Scientist: The target is a DUF6228 family protein from Variovorax paradoxus: MGEFVVTSEREAKLRFHSRRYQRQGSLVSYDVTLEGHRFSATARVGNSELGTSPVVLFNQMVAEPSGWEGEKSWAALDGEMSMAATTDSLGHVNLEVNLDPRDGPPEWYVRLTMVLEVGSLEQLAAKAGAFFGQQEVRP

The starting binder is a nanobody: QVQLQESGGGLVQPGGSLRLSCAASGDIFLGYSGGWYRQSPGKQRELVATILDEEFEVHVYSVKGRFTISRENAKNAWYLQMNSLKPEDTGVYYCHAIDDDDHGSWGQGTQVTVSS

Modelled complex:
């Protein structure tokens, strides 16, 4: 319920979760976890009013189901997370996900390369829209 | 015993490039996890870059944008492309691999020296 998960053909997962809101219901931040068989990394990602959410990348990919030249990309405003997507001639999307945490001393960064099927993109975009479009109203 | 052999080290000026290679001898498949560590004079051996589960690349922050790790499965080999080298990159670089039984192996090391 409270998460959006993208699963690579090789089983690695990209999980968006733990949304945090302002008192007036605007999304402030969320966590992103990259999970593999023996490895997991988590970073907090800000959701600035001056920036965009990952949903813009998924919508761009859905708009071109036959594939595209070059790279489609998205990045968090402060650069703590980014994604870049390319296509191949076999109907796959290669999604490169980078985590570069900014909530402490810089010690590491992680890149995950995921393979997605073009046929899954509409469902992923819908799930992304639901996750990032949800508002929470506080007393 | 599996032996890992590094090559490609040397002396280079700041801003230069080197490409390190690591190849396994013997019959042990190196798996999908392995990478590079380095030891600078007077310091402990530190991670430089590693590939885990064939999909994740983990890098020490100081090499972001400058070093690229890659694997060539057909040759059972890893590579470290080092660009924009700095004097603080000086050290002995070791290849390390972890097989499917979590047994680790180290190479003997190759010297990288970045000096004007």

Where do they meet?

Colleague: Numbering each chain sequentially, the binder's CDR2 and adjoining framework pair backbones with target E107, Y109, R111 and T113. Binder L52, F56 and V58 cover a hydrophobic patch around target F39. These structures, and the binding outcomes drawn from them, are computed rather than measured.

Scientist: Binder E57 forms a salt bridge with target R111, and V58 touches target F39 and V110. Would binding be better or worse after E57→T and V58→I?

Colleague: Far worse, the prediction says. No reliable complex emerges. Losing the salt bridge could matter, but neither replacement is tested alone.

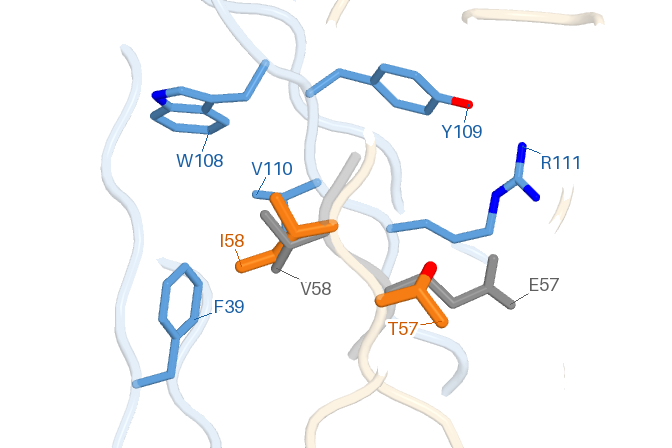
E57→T and V58→I near target F39, V110 and R111, with old side chains gray, new ones orange and target residues blue. The close-ups each come from a single predicted structure, whose polar contacts are dashed; the description keeps to bonds found in a majority of the models.

Scientist: Binder F56 nestles among target A12, L34, E35, G36, F39 and L112. Following F56→Y, how does the variant compare with the start?

Colleague: Predicted binding is much weaker, with no dependable placement. The added hydroxyl probably suits this greasy pocket poorly.

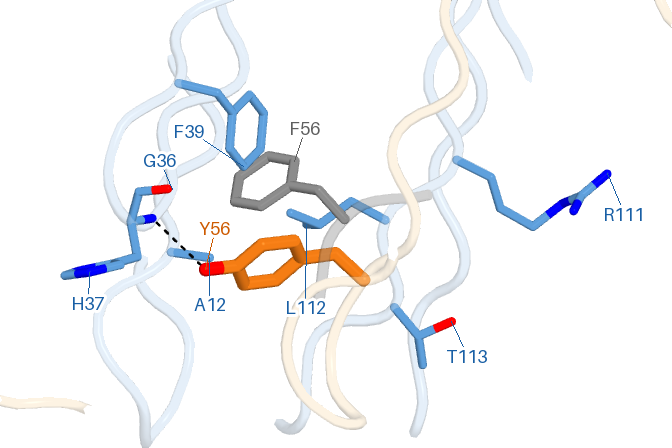
F56→Y near target A12, F39 and L112.

Scientist: Binder H59 lies against target Y109. Is H59→W an improvement or a regression?

Colleague: A predicted improvement, and it carries forward. Tryptophan keeps the backbone bond and packing with target Y109 and reaches R111, though binder Y61 leaves target D100. The broader ring plausibly covers the strand better.

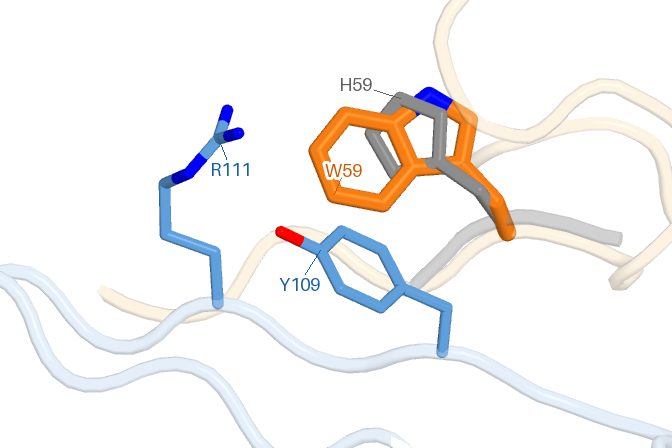
H59→W beside target Y109 and R111.

Scientist: Binder L52 touches target F39. Is L52→K, with W59→V removing that new ring, bad news?

Colleague: Yes, expected binding suffers badly, and no clear pose remains. Charge beside the hydrophobic patch and lost aromatic packing could each contribute.

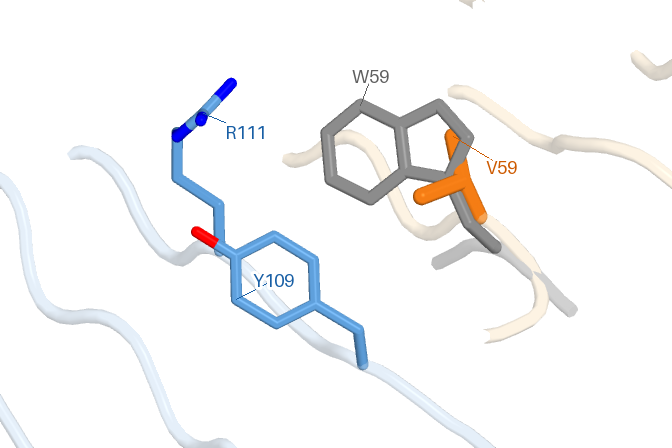
W59→V, overlaid on the earlier pose, near target Y109 and R111.

Scientist: Binder D53 hydrogen-bonds to the backbone of target H37 and R38, F56 fills the pocket, and the binder's D100, in CDR3, grazes target R38. Better or worse after D53→S, F56→L and D100→E?

Colleague: Far worse, as modelled. Without a trustworthy complex, contacts cannot identify the cause.

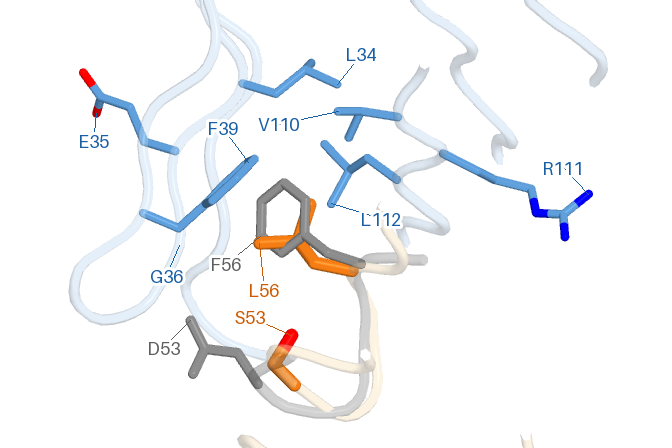
D53→S and F56→L near target G36, F39 and L112.

Scientist: Binder E55 contacts target S8, R10 and T113. Following E55→V, plus F56→L in the pocket and W59→H over target Y109, how does binding compare?

Colleague: It is predicted to fall. Valine keeps the backbone bond to target T113 and touches L112, but loses S8 and R10. The other two replacements also reduce packing, so blame may be shared.

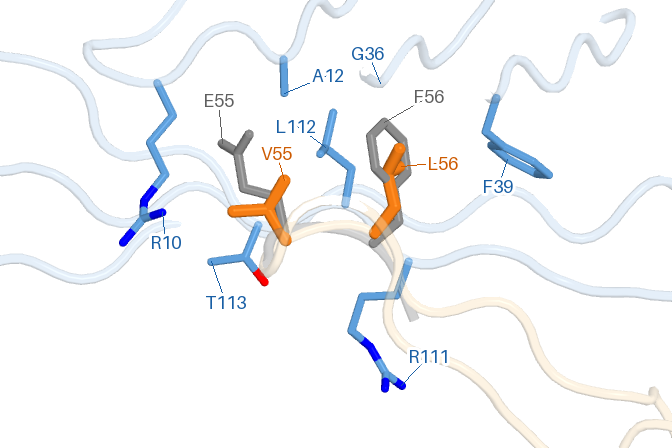
E55→V and F56→L near target R10, F39, L112 and T113.

Scientist: Is the pocket replacement F56→L alone an improvement or a regression?

Colleague: Neither; it should perform on par, so F56 stays. Leucine touches only target L112, and binder W59 loses target R111. These sparser contacts don't explain the tolerance.

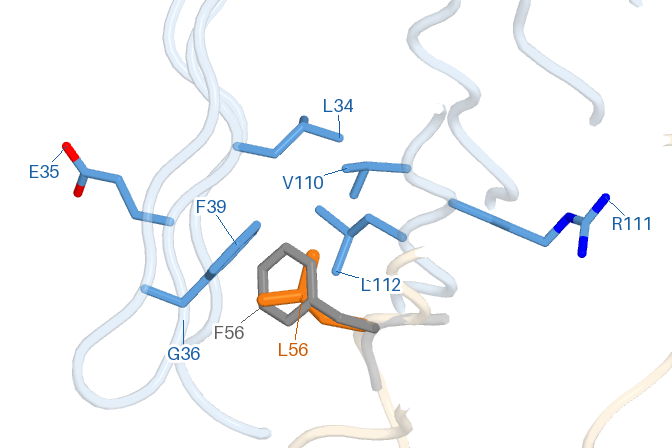
F56→L near target L34, F39 and L112.

Scientist: Is going smaller in that pocket, with F56→V, bad news?

Colleague: Yes, computed binding suffers. Valine reaches only target F39, and binder W59 again loses target R111. Valine may be too short.

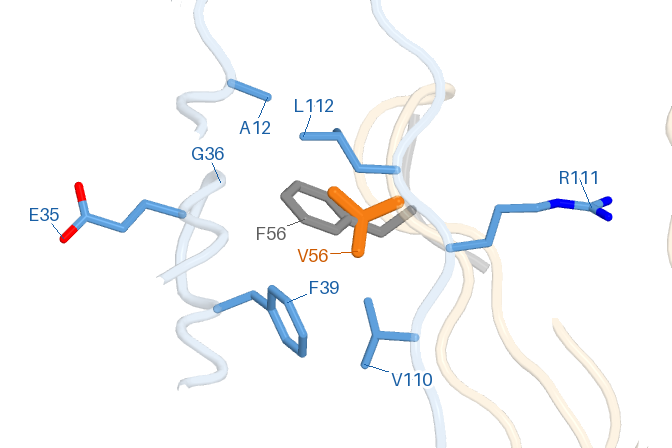
F56→V near target A12, F39 and L112.

Scientist: Binder W59 covers target Y109 and R111, while binder D100 skims target R38. Better or worse after W59→E and D100→T?

Colleague: Much worse in prediction, with no settled arrangement. I suspect the lost ring, though this pair doesn't isolate it.

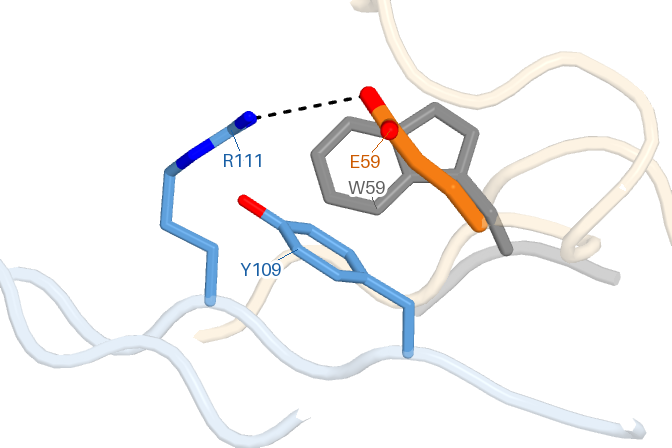
W59→E beside target Y109 and R111.

Scientist: Following D53→S and D100→E, both by target R38, and W59→H over target Y109, how does the variant compare?

Colleague: It should bind far worse than the best design so far, and it lacks a convincing pose. Histidine supported the starting interface, so suspicion falls on one or both of the others.

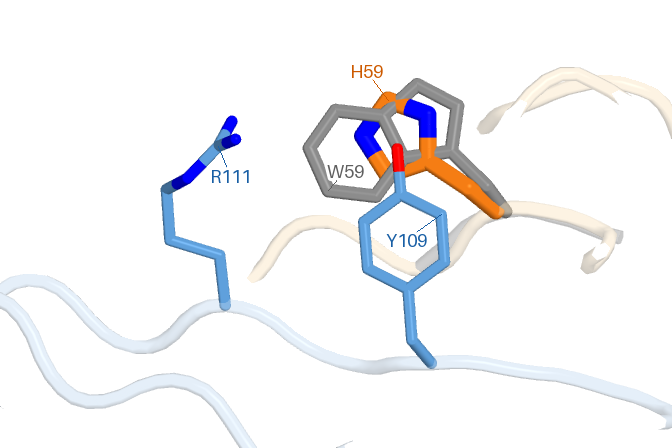
W59→H beside target Y109 and R111.

Scientist: At those same aspartates by target R38, are D53→Q and D100→G an improvement or a regression?

Colleague: Neither; predicted binding is similar, and they aren't kept. Glutamine still bonds to target H37's backbone and rests against G36 and H37, while glycine makes no lasting contact. The binder's D100 side chain looks dispensable.

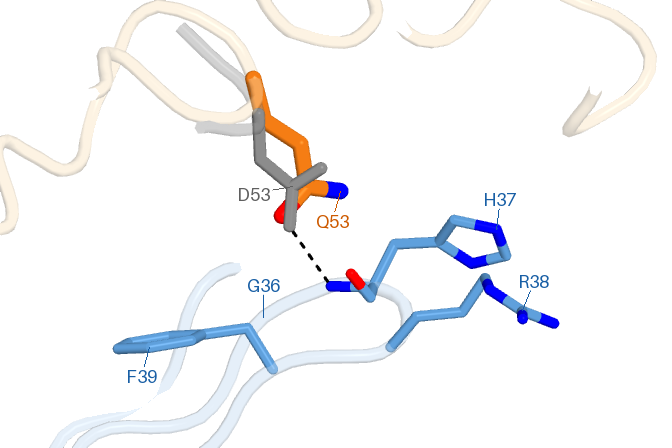
D53→Q near target G36, H37 and R38.

Scientist: Is stripping the ring from the pocket with F56→A bad news?

Colleague: Yes, modelled binding drops. Alanine touches only target F39, probably leaving the pocket underfilled. Binder E55 and V58 lose target S8 and F39 respectively, although binder D53 gains packing against target R38.

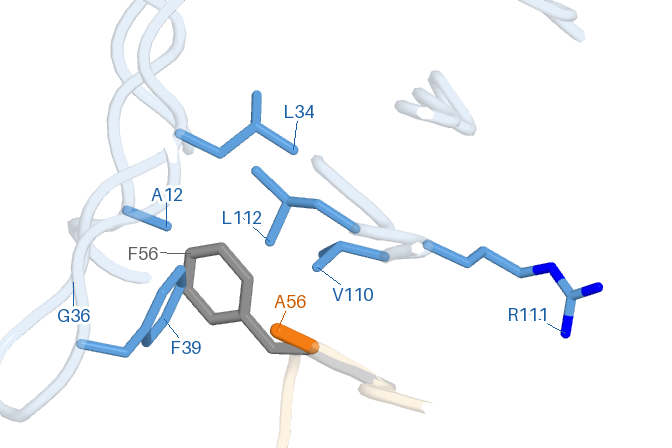
F56→A near target A12, L34, F39 and L112.

Scientist: Binder E54 only brushes target R10. Better or worse after E54→D, with F56→L in the pocket?

Colleague: Better, by prediction, and both carry forward. Aspartate still only brushes R10, but leucine now meets target L34, F39, V110 and L112. Binder Y32 gains target H37, while W59 loses target R111. Since leucine alone is neutral, the shorter residue 54 may help the loop settle.

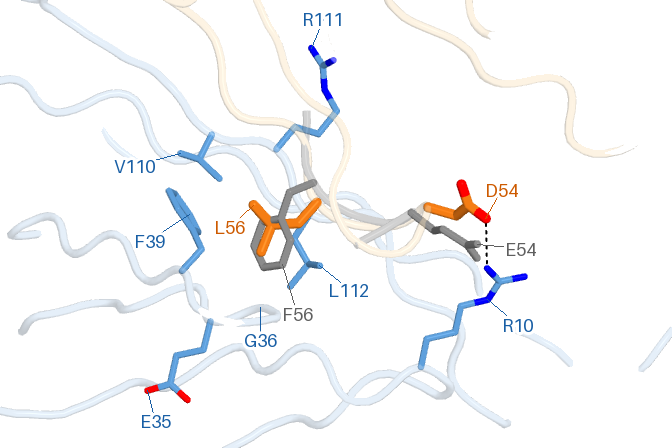
E54→D and F56→L near target R10, F39, V110 and L112.

Scientist: Binder E57 and D102 form salt bridges with target R111 and R38 respectively. Following E57→Q and D102→Q, how does binding compare?

Colleague: It is computed to be far weaker. Binder Q57 keeps only its backbone bond and Q102 has no stable contact, though W59 regains target R111. Either lost bridge could matter.

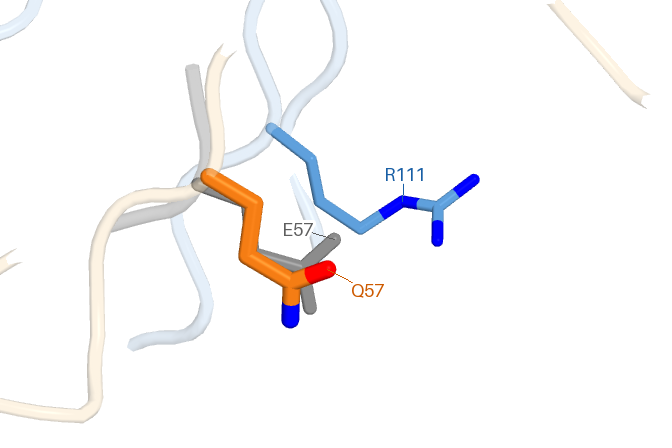
E57→Q beside target R111.

Scientist: In the best design so far, binder W59 touches only target Y109. Is W59→H an improvement or a regression?

Colleague: A predicted regression, despite an added hydrogen bond to Y109. Binder D53 gains packing with target H37, and D102 loses packing with target R38. Tryptophan's advantage apparently goes beyond reaching target R111, perhaps through its larger surface.

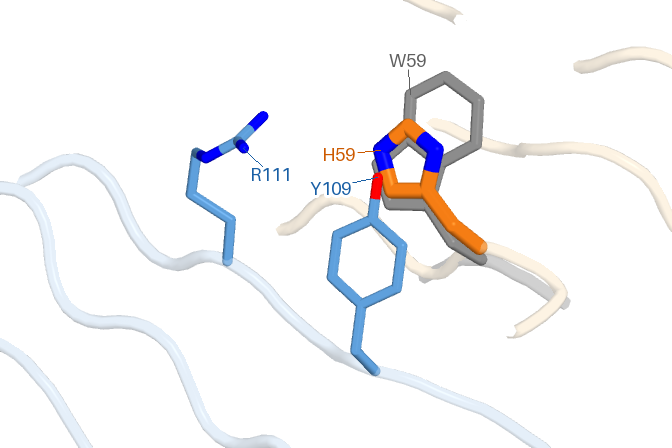
W59→H with target Y109 and R111.

Scientist: Binder D53 now lightly touches target R10 and H37, and L56 occupies the pocket. Are D53→L and L56→Q bad news?

Colleague: Yes, predicted binding falls steeply, leaving no credible pose. Burying a polar amide may be costly, and leucine at 53 offers no side-chain hydrogen bond.

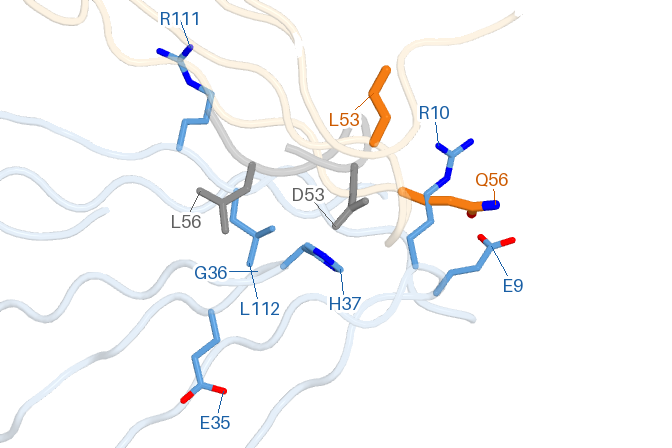
D53→L and L56→Q, overlaid on the earlier pose, near target R10, H37 and L112.

Scientist: Binder L52 touches target F39, E55 meets target S8, R10 and T113, and D102 pairs with target R38. Better or worse after L52→I, E55→Q and D102→N?

Colleague: Better, as modelled, and all three are kept. Isoleucine adds packing with target H37. Glutamine gives up target S8 but bonds to the backbone of E11, A12 and T113, plausibly because its amide can donate hydrogen bonds. Asparagine bonds to target H37 and still leans on R38, so that salt bridge appears replaceable. No single replacement can take the credit.

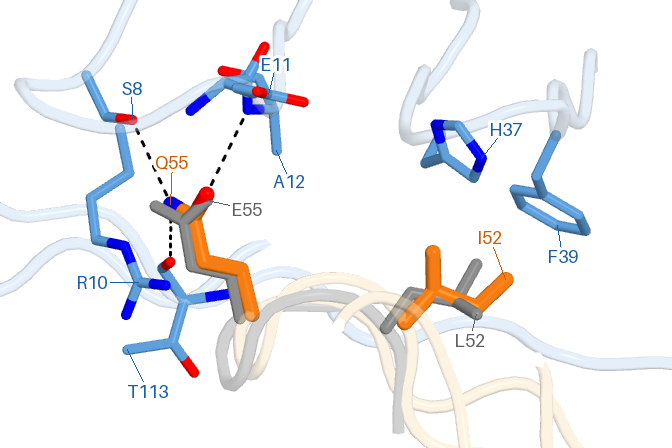
L52→I and E55→Q near target E11, A12, H37, F39 and T113.

Scientist: Binder Q55 holds those backbone bonds, while binder D100 has no regular partner. Following Q55→I and D100→E, how does the variant compare?

Colleague: Expected binding is far worse. Isoleucine packs against target R10, F39 and L112 and keeps backbone pairing with T113, but the amide's bonds vanish. Binder Y32 shifts from target H37 to R38, and binder D53 loses its backbone bond to target R10. Lost hydrogen bonds are a likely cause, although every variant containing D100→E fares badly.

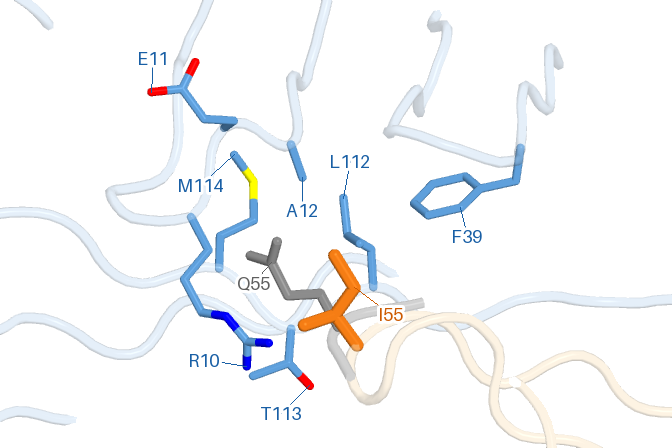
Q55→I near target R10, E11, A12 and T113.

Scientist: Which design is best overall?

Colleague: The one with L52→I, E54→D, E55→Q, F56→L, H59→W and D102→N, predicted to bind far better than the start through a confidently modelled interface: QVQLQESGGGLVQPGGSLRLSCAASGDIFLGYSGGWYRQSPGKQRELVATIIDDQLEVWVYSVKGRFTISRENAKNAWYLQMNSLKPEDTGVYYCHAIDDDNHGSWGQGTQVTVSS

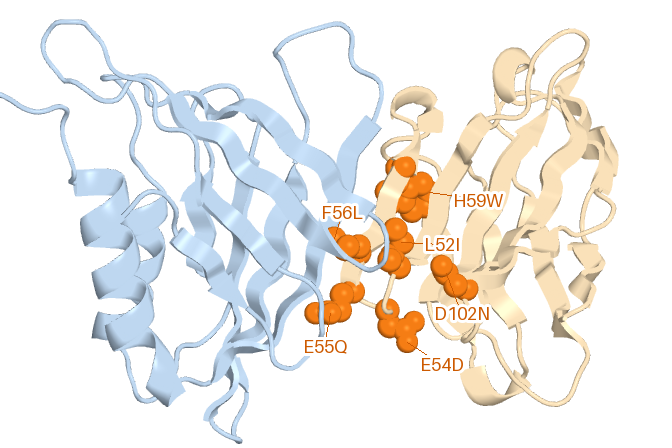
The final complex, with the target pale blue, the binder pale orange and changed side chains as orange spheres.

Scientist: So what does this target want from a binder?

Colleague: The predictions favor backbone pairing through binder positions 55, 57, 59 and 61, with hydrophobic side chains at 52, 56 and 58 around target F39. They prefer leucine or phenylalanine at 56 and tryptophan at 59, over target Y109. With less certainty, since these change only in combinations, they favor aspartate at 54, glutamine at 55, glutamate at 57 facing target R111, and hydrogen-bonding residues at 53 and 102 near target H37.

They disfavor small residues or tyrosine at 56, and shrinking the ring at 59. Combinations that put lysine at 52, make 55 hydrophobic, remove the charge at 57, or pair serine at 53 with glutamate at 100 also look best avoided.